# Editing a nanobody against a GIY-YIG domain-containing protein

The starting design was a 119-residue nanobody, numbered sequentially along its chain rather than by an antibody scheme. Its target was a GIY-YIG domain-containing protein, possibly just one domain of it.

Target sequence: MRNKRDTYVYELFDSRKIVYIGITDDLERREQEHLGEGKKFTSIRTMSPKLTKESALEREDERISQYQKGHNGRTPKYNKK

Starting design: QVQLVESGGGLVQPGGSLRLSCAASGFTSSITNAYWVRQAPGKGPEWLSHMYLKDGSTKYTDSVKGRFTISRDNAKNTLYLQMNSLKPDDTAVYYCVALTLKKGTVDYWGQGTQVTVSS

All structures and binding outcomes described here were predicted computationally, not measured.

The binder sat against a target loop running from M47 to T52. Binder Y35, V97, L99, D107 and W109 gathered around target P49, while binder T105 met Y8 on a target strand. Framework residues P45, W47, Y60, T61 and D62 lay along the target helix spanning S55 to K69.

Every edit was made in the binder, and each mutant was compared with the working design, the best one up to that point.

## K54D and L101V

Neither K54 in CDR2 nor L101 in CDR3 had a steady contact with the target. Checked in silico, K54D with L101V looked like a binder upgrade, and both edits were carried forward. The new residues made no steady contacts either, so the gain went unexplained and could not be assigned to either edit.

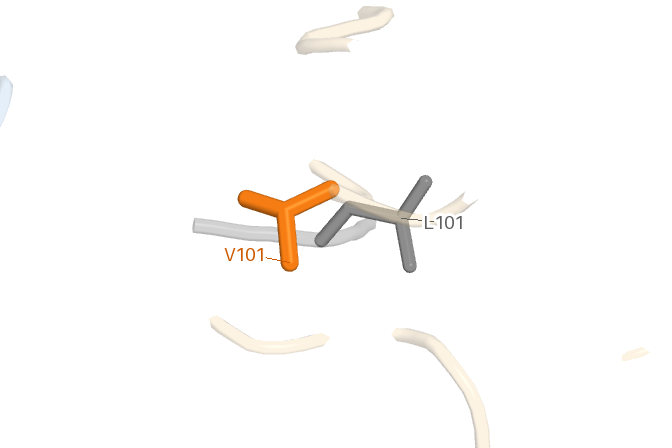
L101V, with no target residue near enough to draw; close-ups show old side chains in gray, new ones in orange and target residues in blue. In every panel, a dashed line is a polar contact in that particular model; the description keeps to bonds found in a majority of the models.

## Y52K and D107T

Binder Y52, in CDR2, rested on target R45. Binder D107, in CDR3, touched target P49 and K50 and hydrogen-bonded to the K50 backbone. With Y52K and D107T, a severe impairment of binding was predicted. The mutant had no reliable pose. Adding a positive charge near an arginine and removing an acid near a lysine could each have hurt.

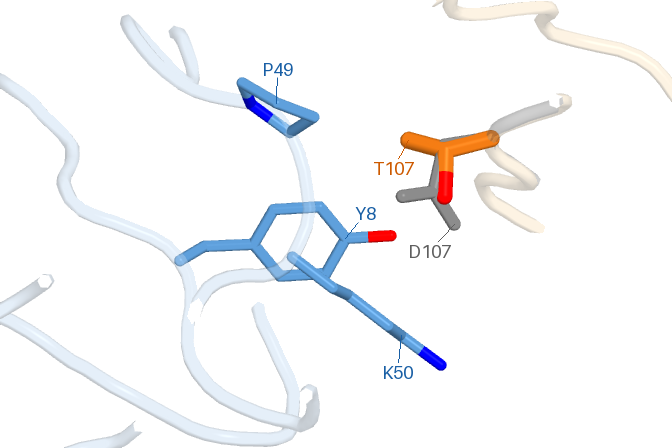
D107T overlaid on the earlier pose, with target Y8, P49 and K50.

## Y35D and Y52N

Binder Y35, in CDR1, lay against target M47, S48 and P49, and Y52 still met target R45. After Y35D and Y52N, the binder was predicted to hold on far more loosely than the working design. No dependable pose emerged. Two aromatic rings had given way to small polar groups, and either loss may have mattered.

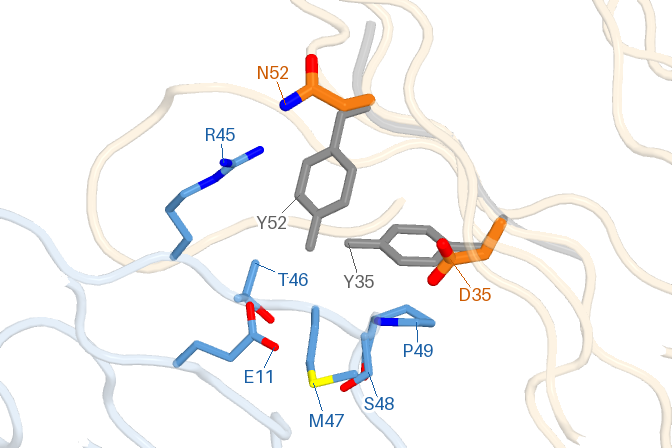
Y35D and Y52N overlaid on the earlier pose, with target E11 and R45 through P49.

## D107E

This edit lengthened the acid that sat against target P49 and K50. Mutant D107E was predicted to preserve affinity and was not adopted. E107 kept the old contacts and added a salt bridge to target R5, while binder L99 gained packing on P49. However, binder K59 lost a salt bridge to target E11, and T105 lost its backbone hydrogen bond to target Y8. The gains and losses may have cancelled.

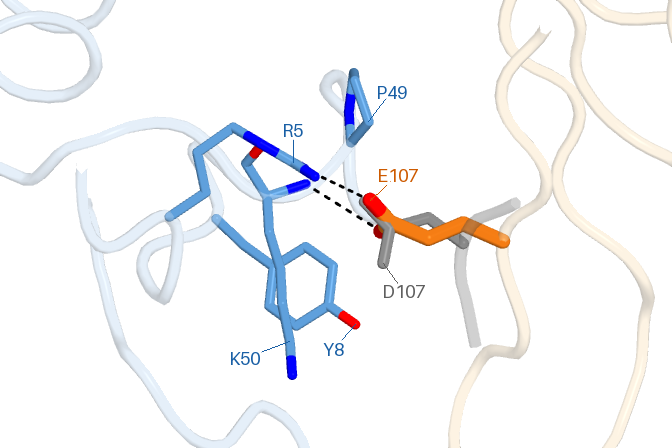
D107E with target R5, Y8, P49 and K50.

## Y52D

Here the tyrosine resting on target R45 became aspartate. In the prediction, Y52D made for a much better binder, and this mutant became the working design. D52 formed a salt bridge with R45, and binder L99 settled against target T46, although the bridge from binder K59 to target E11 was lost. A negative charge probably suited the neighboring arginine better than a neutral ring had.

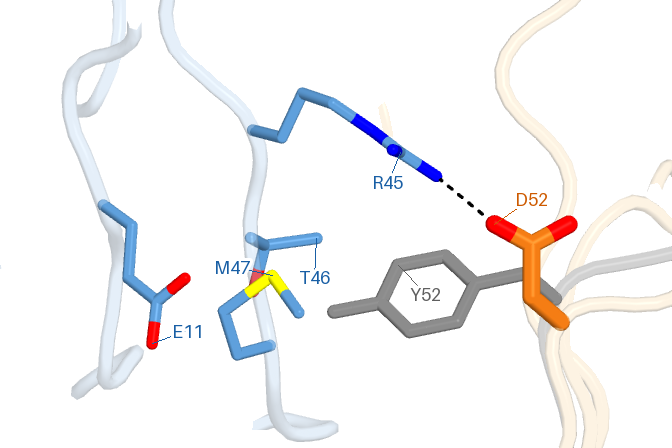
Y52D with target E11, R45, T46 and M47.

## T105Y

Binder T105, in CDR3, touched target Y8 and L27 and made a backbone hydrogen bond to Y8. By computation, T105Y looked like a wash, and threonine stayed. Y105 kept those contacts and reached target T46, but binder L99 lost its own contact there. The ring seemed to trade one contact for another.

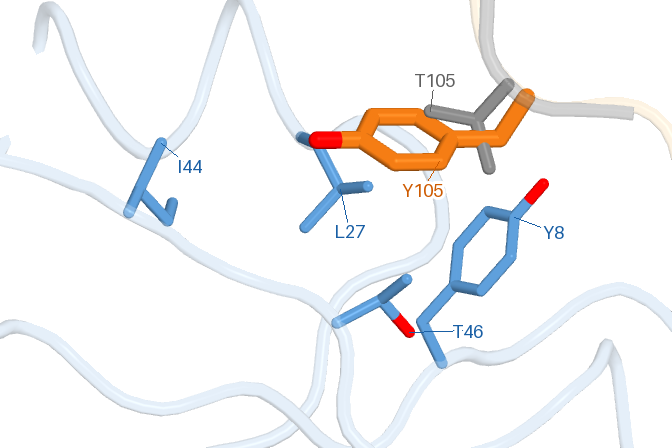
T105Y with target Y8, L27, I44 and T46.

## Y35E

Y35E put an acid in place of the ring covering target M47, S48 and P49. The predicted consequence was heavily impaired binding. The mutant could not be placed with confidence. Glutamate likely covered this uncharged patch poorly, and burying a charge without a partner is costly.

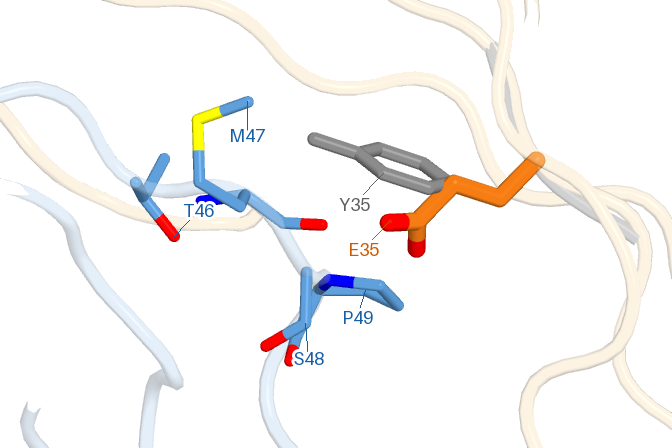
Y35E overlaid on the earlier pose, with target T46, M47, S48 and P49.

## D107R

This edit reversed the charge of the residue that hydrogen-bonded to the backbone of target K50. After D107R, the modelled hold on the target was far looser than the working design's. No reliable pose was found. Since glutamate had been tolerated, the likely problem was a bulky positive group near target R5 and K50, and one unable to accept a hydrogen bond as the acids could.

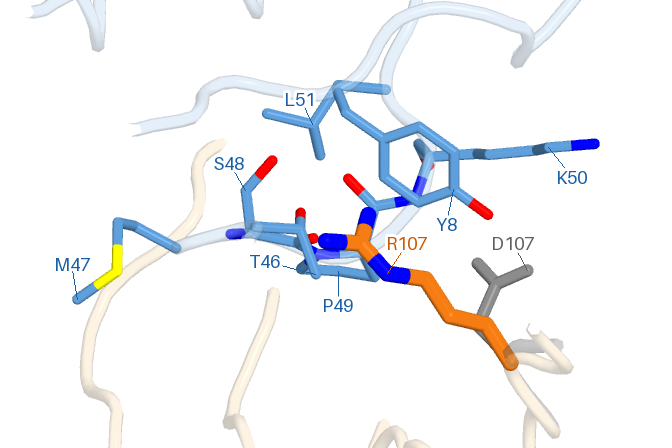
D107R overlaid on the earlier pose, with target Y8 and T46 through L51.

## Y35L

Leucine offered a nonpolar alternative to the tyrosine lying on target M47, S48 and P49. Mutant Y35L was predicted to lower affinity sharply. Its placement was uncertain, which suggested that hydrophobicity alone was not enough. A flat aromatic face can stack against proline in a way that a branched aliphatic chain cannot.

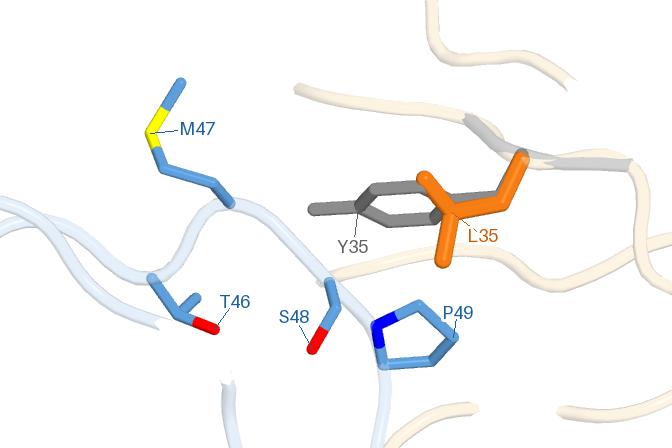
Y35L overlaid on the earlier pose, with target T46, M47, S48 and P49.

## Y35V

Y35V put a short, branched side chain where tyrosine spanned the same three target residues. It made for a far worse binder in the prediction. There was no trustworthy pose, and valine was probably too small to fill the space left by the ring.

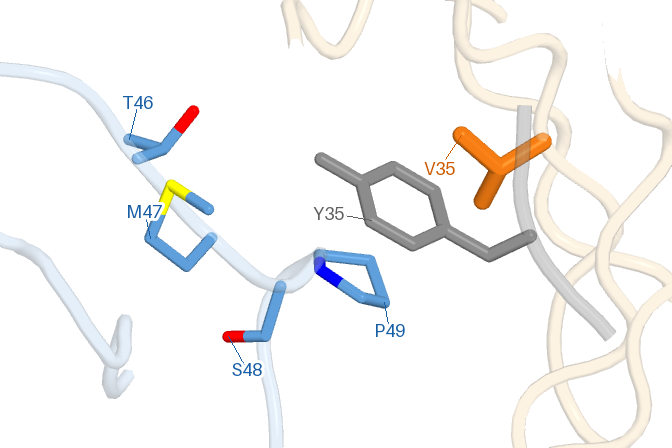
Y35V with target T46, M47, S48 and P49.

## Y35K

Y35K swapped the ring on target M47 through P49 for a long, positively charged chain. Checked in silico, it looked like a major downgrade. The mutant found no convincing pose. Lysine had length but no flat face, and with both charge signs faring badly, shape seemed to matter more than sign.

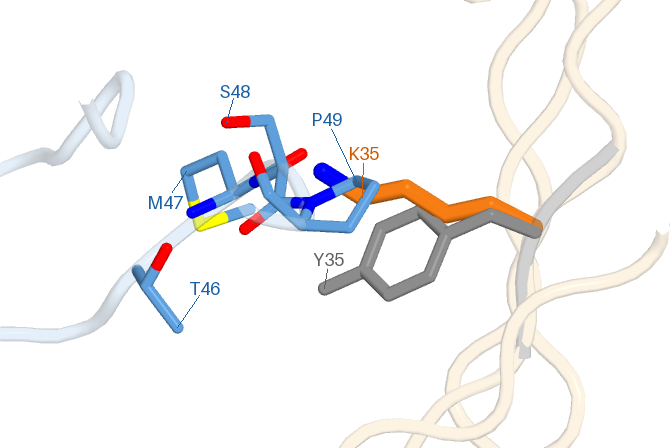
Y35K overlaid on the earlier pose, with target T46, M47, S48 and P49.

## L99Q

Binder L99, in CDR3, was packed against target T46. The change to L99Q brought a predicted enhancement of binding and was carried forward. Q99 hydrogen-bonded to T46 and to the backbone of target S48. Binder Y35 also gained a hydrogen bond to that backbone, while D107 lost its packing on target K50. The amide likely satisfied polar groups that leucine could only cover.

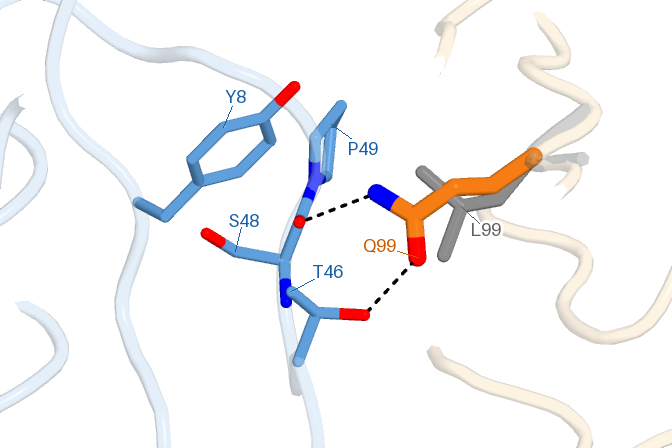
L99Q with target Y8, T46, S48 and P49.

## Y35E alongside Q99

Glutamate was tried again at position 35, where tyrosine now both packed on the target loop and hydrogen-bonded to its S48 backbone. After Y35E, the binder was expected to hold on much more weakly than the working design. Again no reliable pose emerged, so Q99 apparently could not make up for the missing tyrosine.

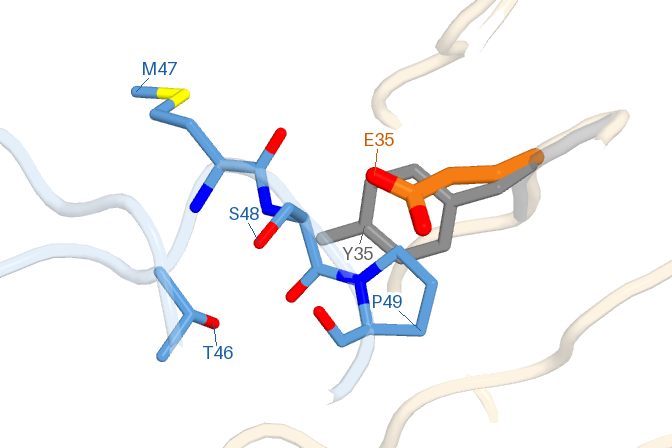
Y35E in the Q99 design, overlaid on the earlier pose, with target T46 through P49.

## V97L and T105V

In CDR3, V97 touched target P49, while T105 leaned on target Y8 and made a backbone hydrogen bond to it. The mutant carrying V97L and T105V was predicted to have greatly lowered affinity. L97 had no steady contact, V105 lay on target R45 instead of Y8, and binder P45 lost its packing on target S55. The binder appeared to have shifted, perhaps through crowding at P49 or loss of the threonine hydroxyl, but neither edit was tested alone.

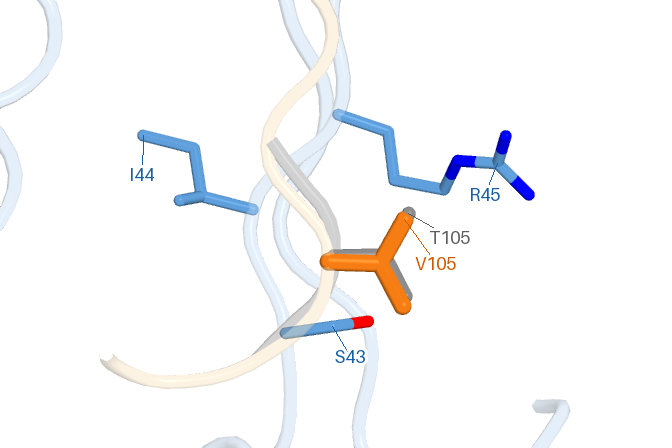
T105V with target S43, I44 and R45, the old binder overlaid on the new pose.

## H50Y

Binder H50, in CDR2, only grazed target M47. H50Y made for an essentially unchanged binder in the prediction and was not kept. Y50 packed on M47 and hydrogen-bonded to target R45. Binder N33 also bonded to R45, and K59 touched M47. The salt bridge from binder D52 to R45, absent from the working design's model since L99Q, returned. These added contacts did not explain the flat result.

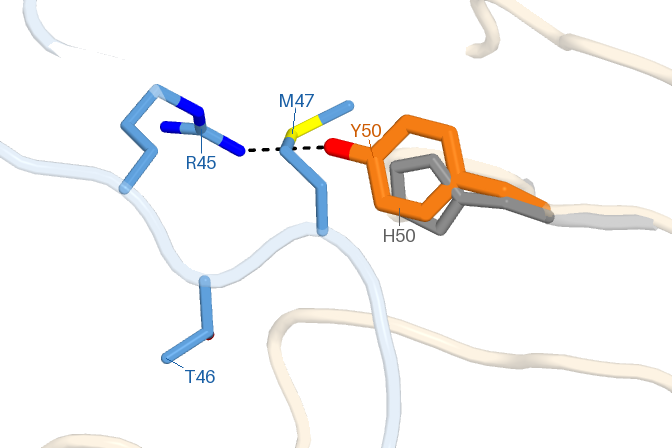
H50Y with target R45, T46 and M47.

## V101I

Binder V101 made only marginal contact with target T46. Checked computationally, V101I looked like neither a gain nor a loss, and valine stayed. I101 had no steady contact, so its extra carbon probably added nothing to the interface.

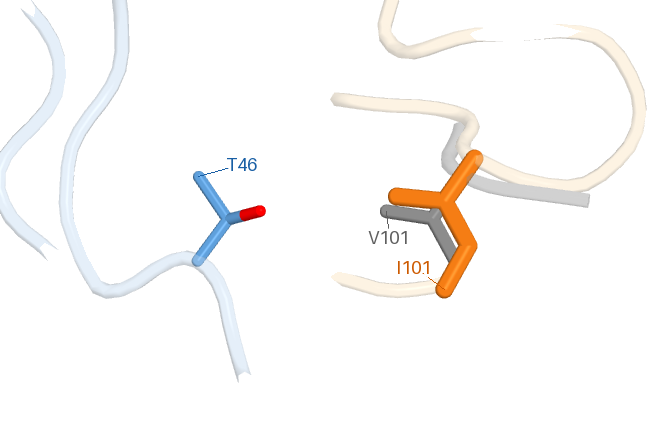
V101I with target T46.

## V101Q

V101Q placed a longer, polar side chain at the position that brushed target T46. No net effect on binding was predicted, and the edit was set aside. Q101 hydrogen-bonded to T46, binder H50 and K59 packed on target M47, and D52 bridged to target R45. A hydrogen bond at the rim may have been worth little more than the bonds to water it replaced.

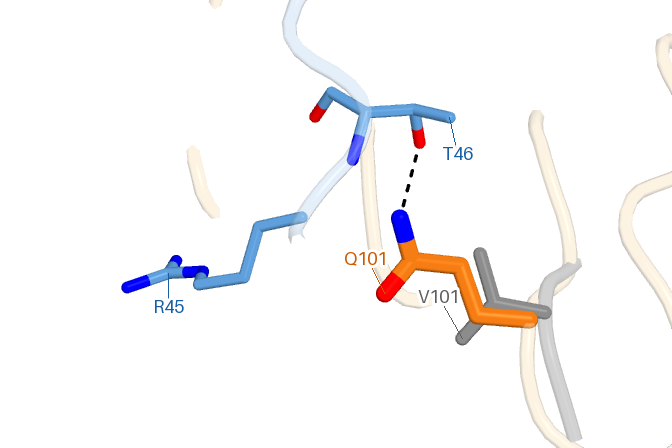
V101Q with target R45 and T46.

## Y35H

Histidine offered a smaller aromatic ring in place of the tyrosine that covered target M47 through P49 and bonded to the S48 backbone. After Y35H, the predicted hold was looser than the working design's, and tyrosine was retained. H35 still packed on S48 and P49 but lost M47 and the hydrogen bond, while binder D107 gained a hydrogen bond to target Y8. The drop was milder than with the nonaromatic replacements, suggesting that a ring did part of the job and that tyrosine's reach and hydroxyl did the rest.

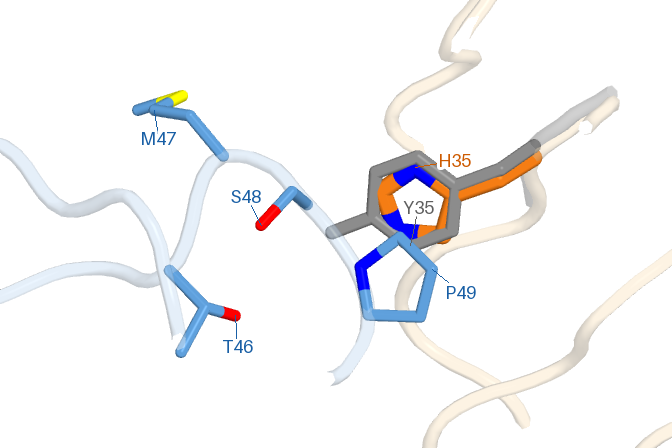
Y35H with target T46, M47, S48 and P49.

## The final design

The best design carried Y52D, K54D, L99Q and L101V. It was predicted to bind far better than the starting design, with a confidently modelled interface.

Final sequence: QVQLVESGGGLVQPGGSLRLSCAASGFTSSITNAYWVRQAPGKGPEWLSHMDLDDGSTKYTDSVKGRFTISRDNAKNTLYLQMNSLKPDDTAVYYCVAQTVKKGTVDYWGQGTQVTVSS

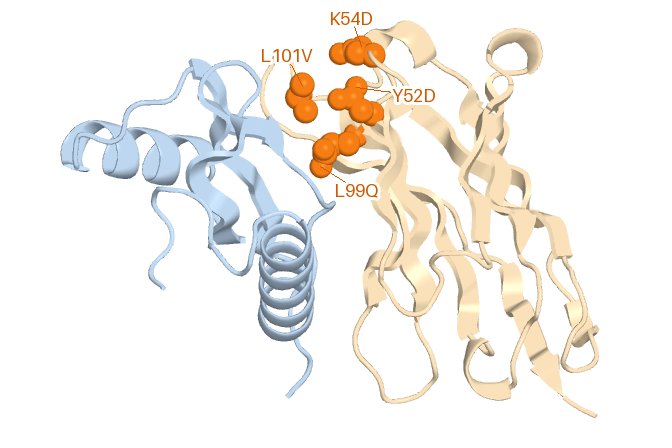
The final complex, with the target pale blue, the binder pale orange and the side chains that differ from the start as orange spheres.

## What this target wants from a binder

The predictions favored a binder built around the target's M47 to K50 loop. Position 35 needed tyrosine: histidine was a partial substitute, and charged or aliphatic residues fared far worse. Binder V97, D107 and W109 completed the packing around target P49. Position 107 took either acid but not arginine, and position 99 favored glutamine, whose amide could bond to target T46 and S48.

Aspartate at position 52, near target R45, gave the largest predicted gain. Its salt bridge was missing from the final model, so the benefit may have reflected general charge complementarity more than one fixed pair.

Binder P45, W47 and Y60 through D62 held the target helix in the final model, though they were never varied. Threonine or tyrosine at position 105 kept the backbone bond to target Y8, whereas changing V97 and T105 together was costly. The extra contacts made at positions 50 and 101 brought no predicted benefit. Above all, the predictions argued against removing the ring at position 35 or putting a positive charge at position 107.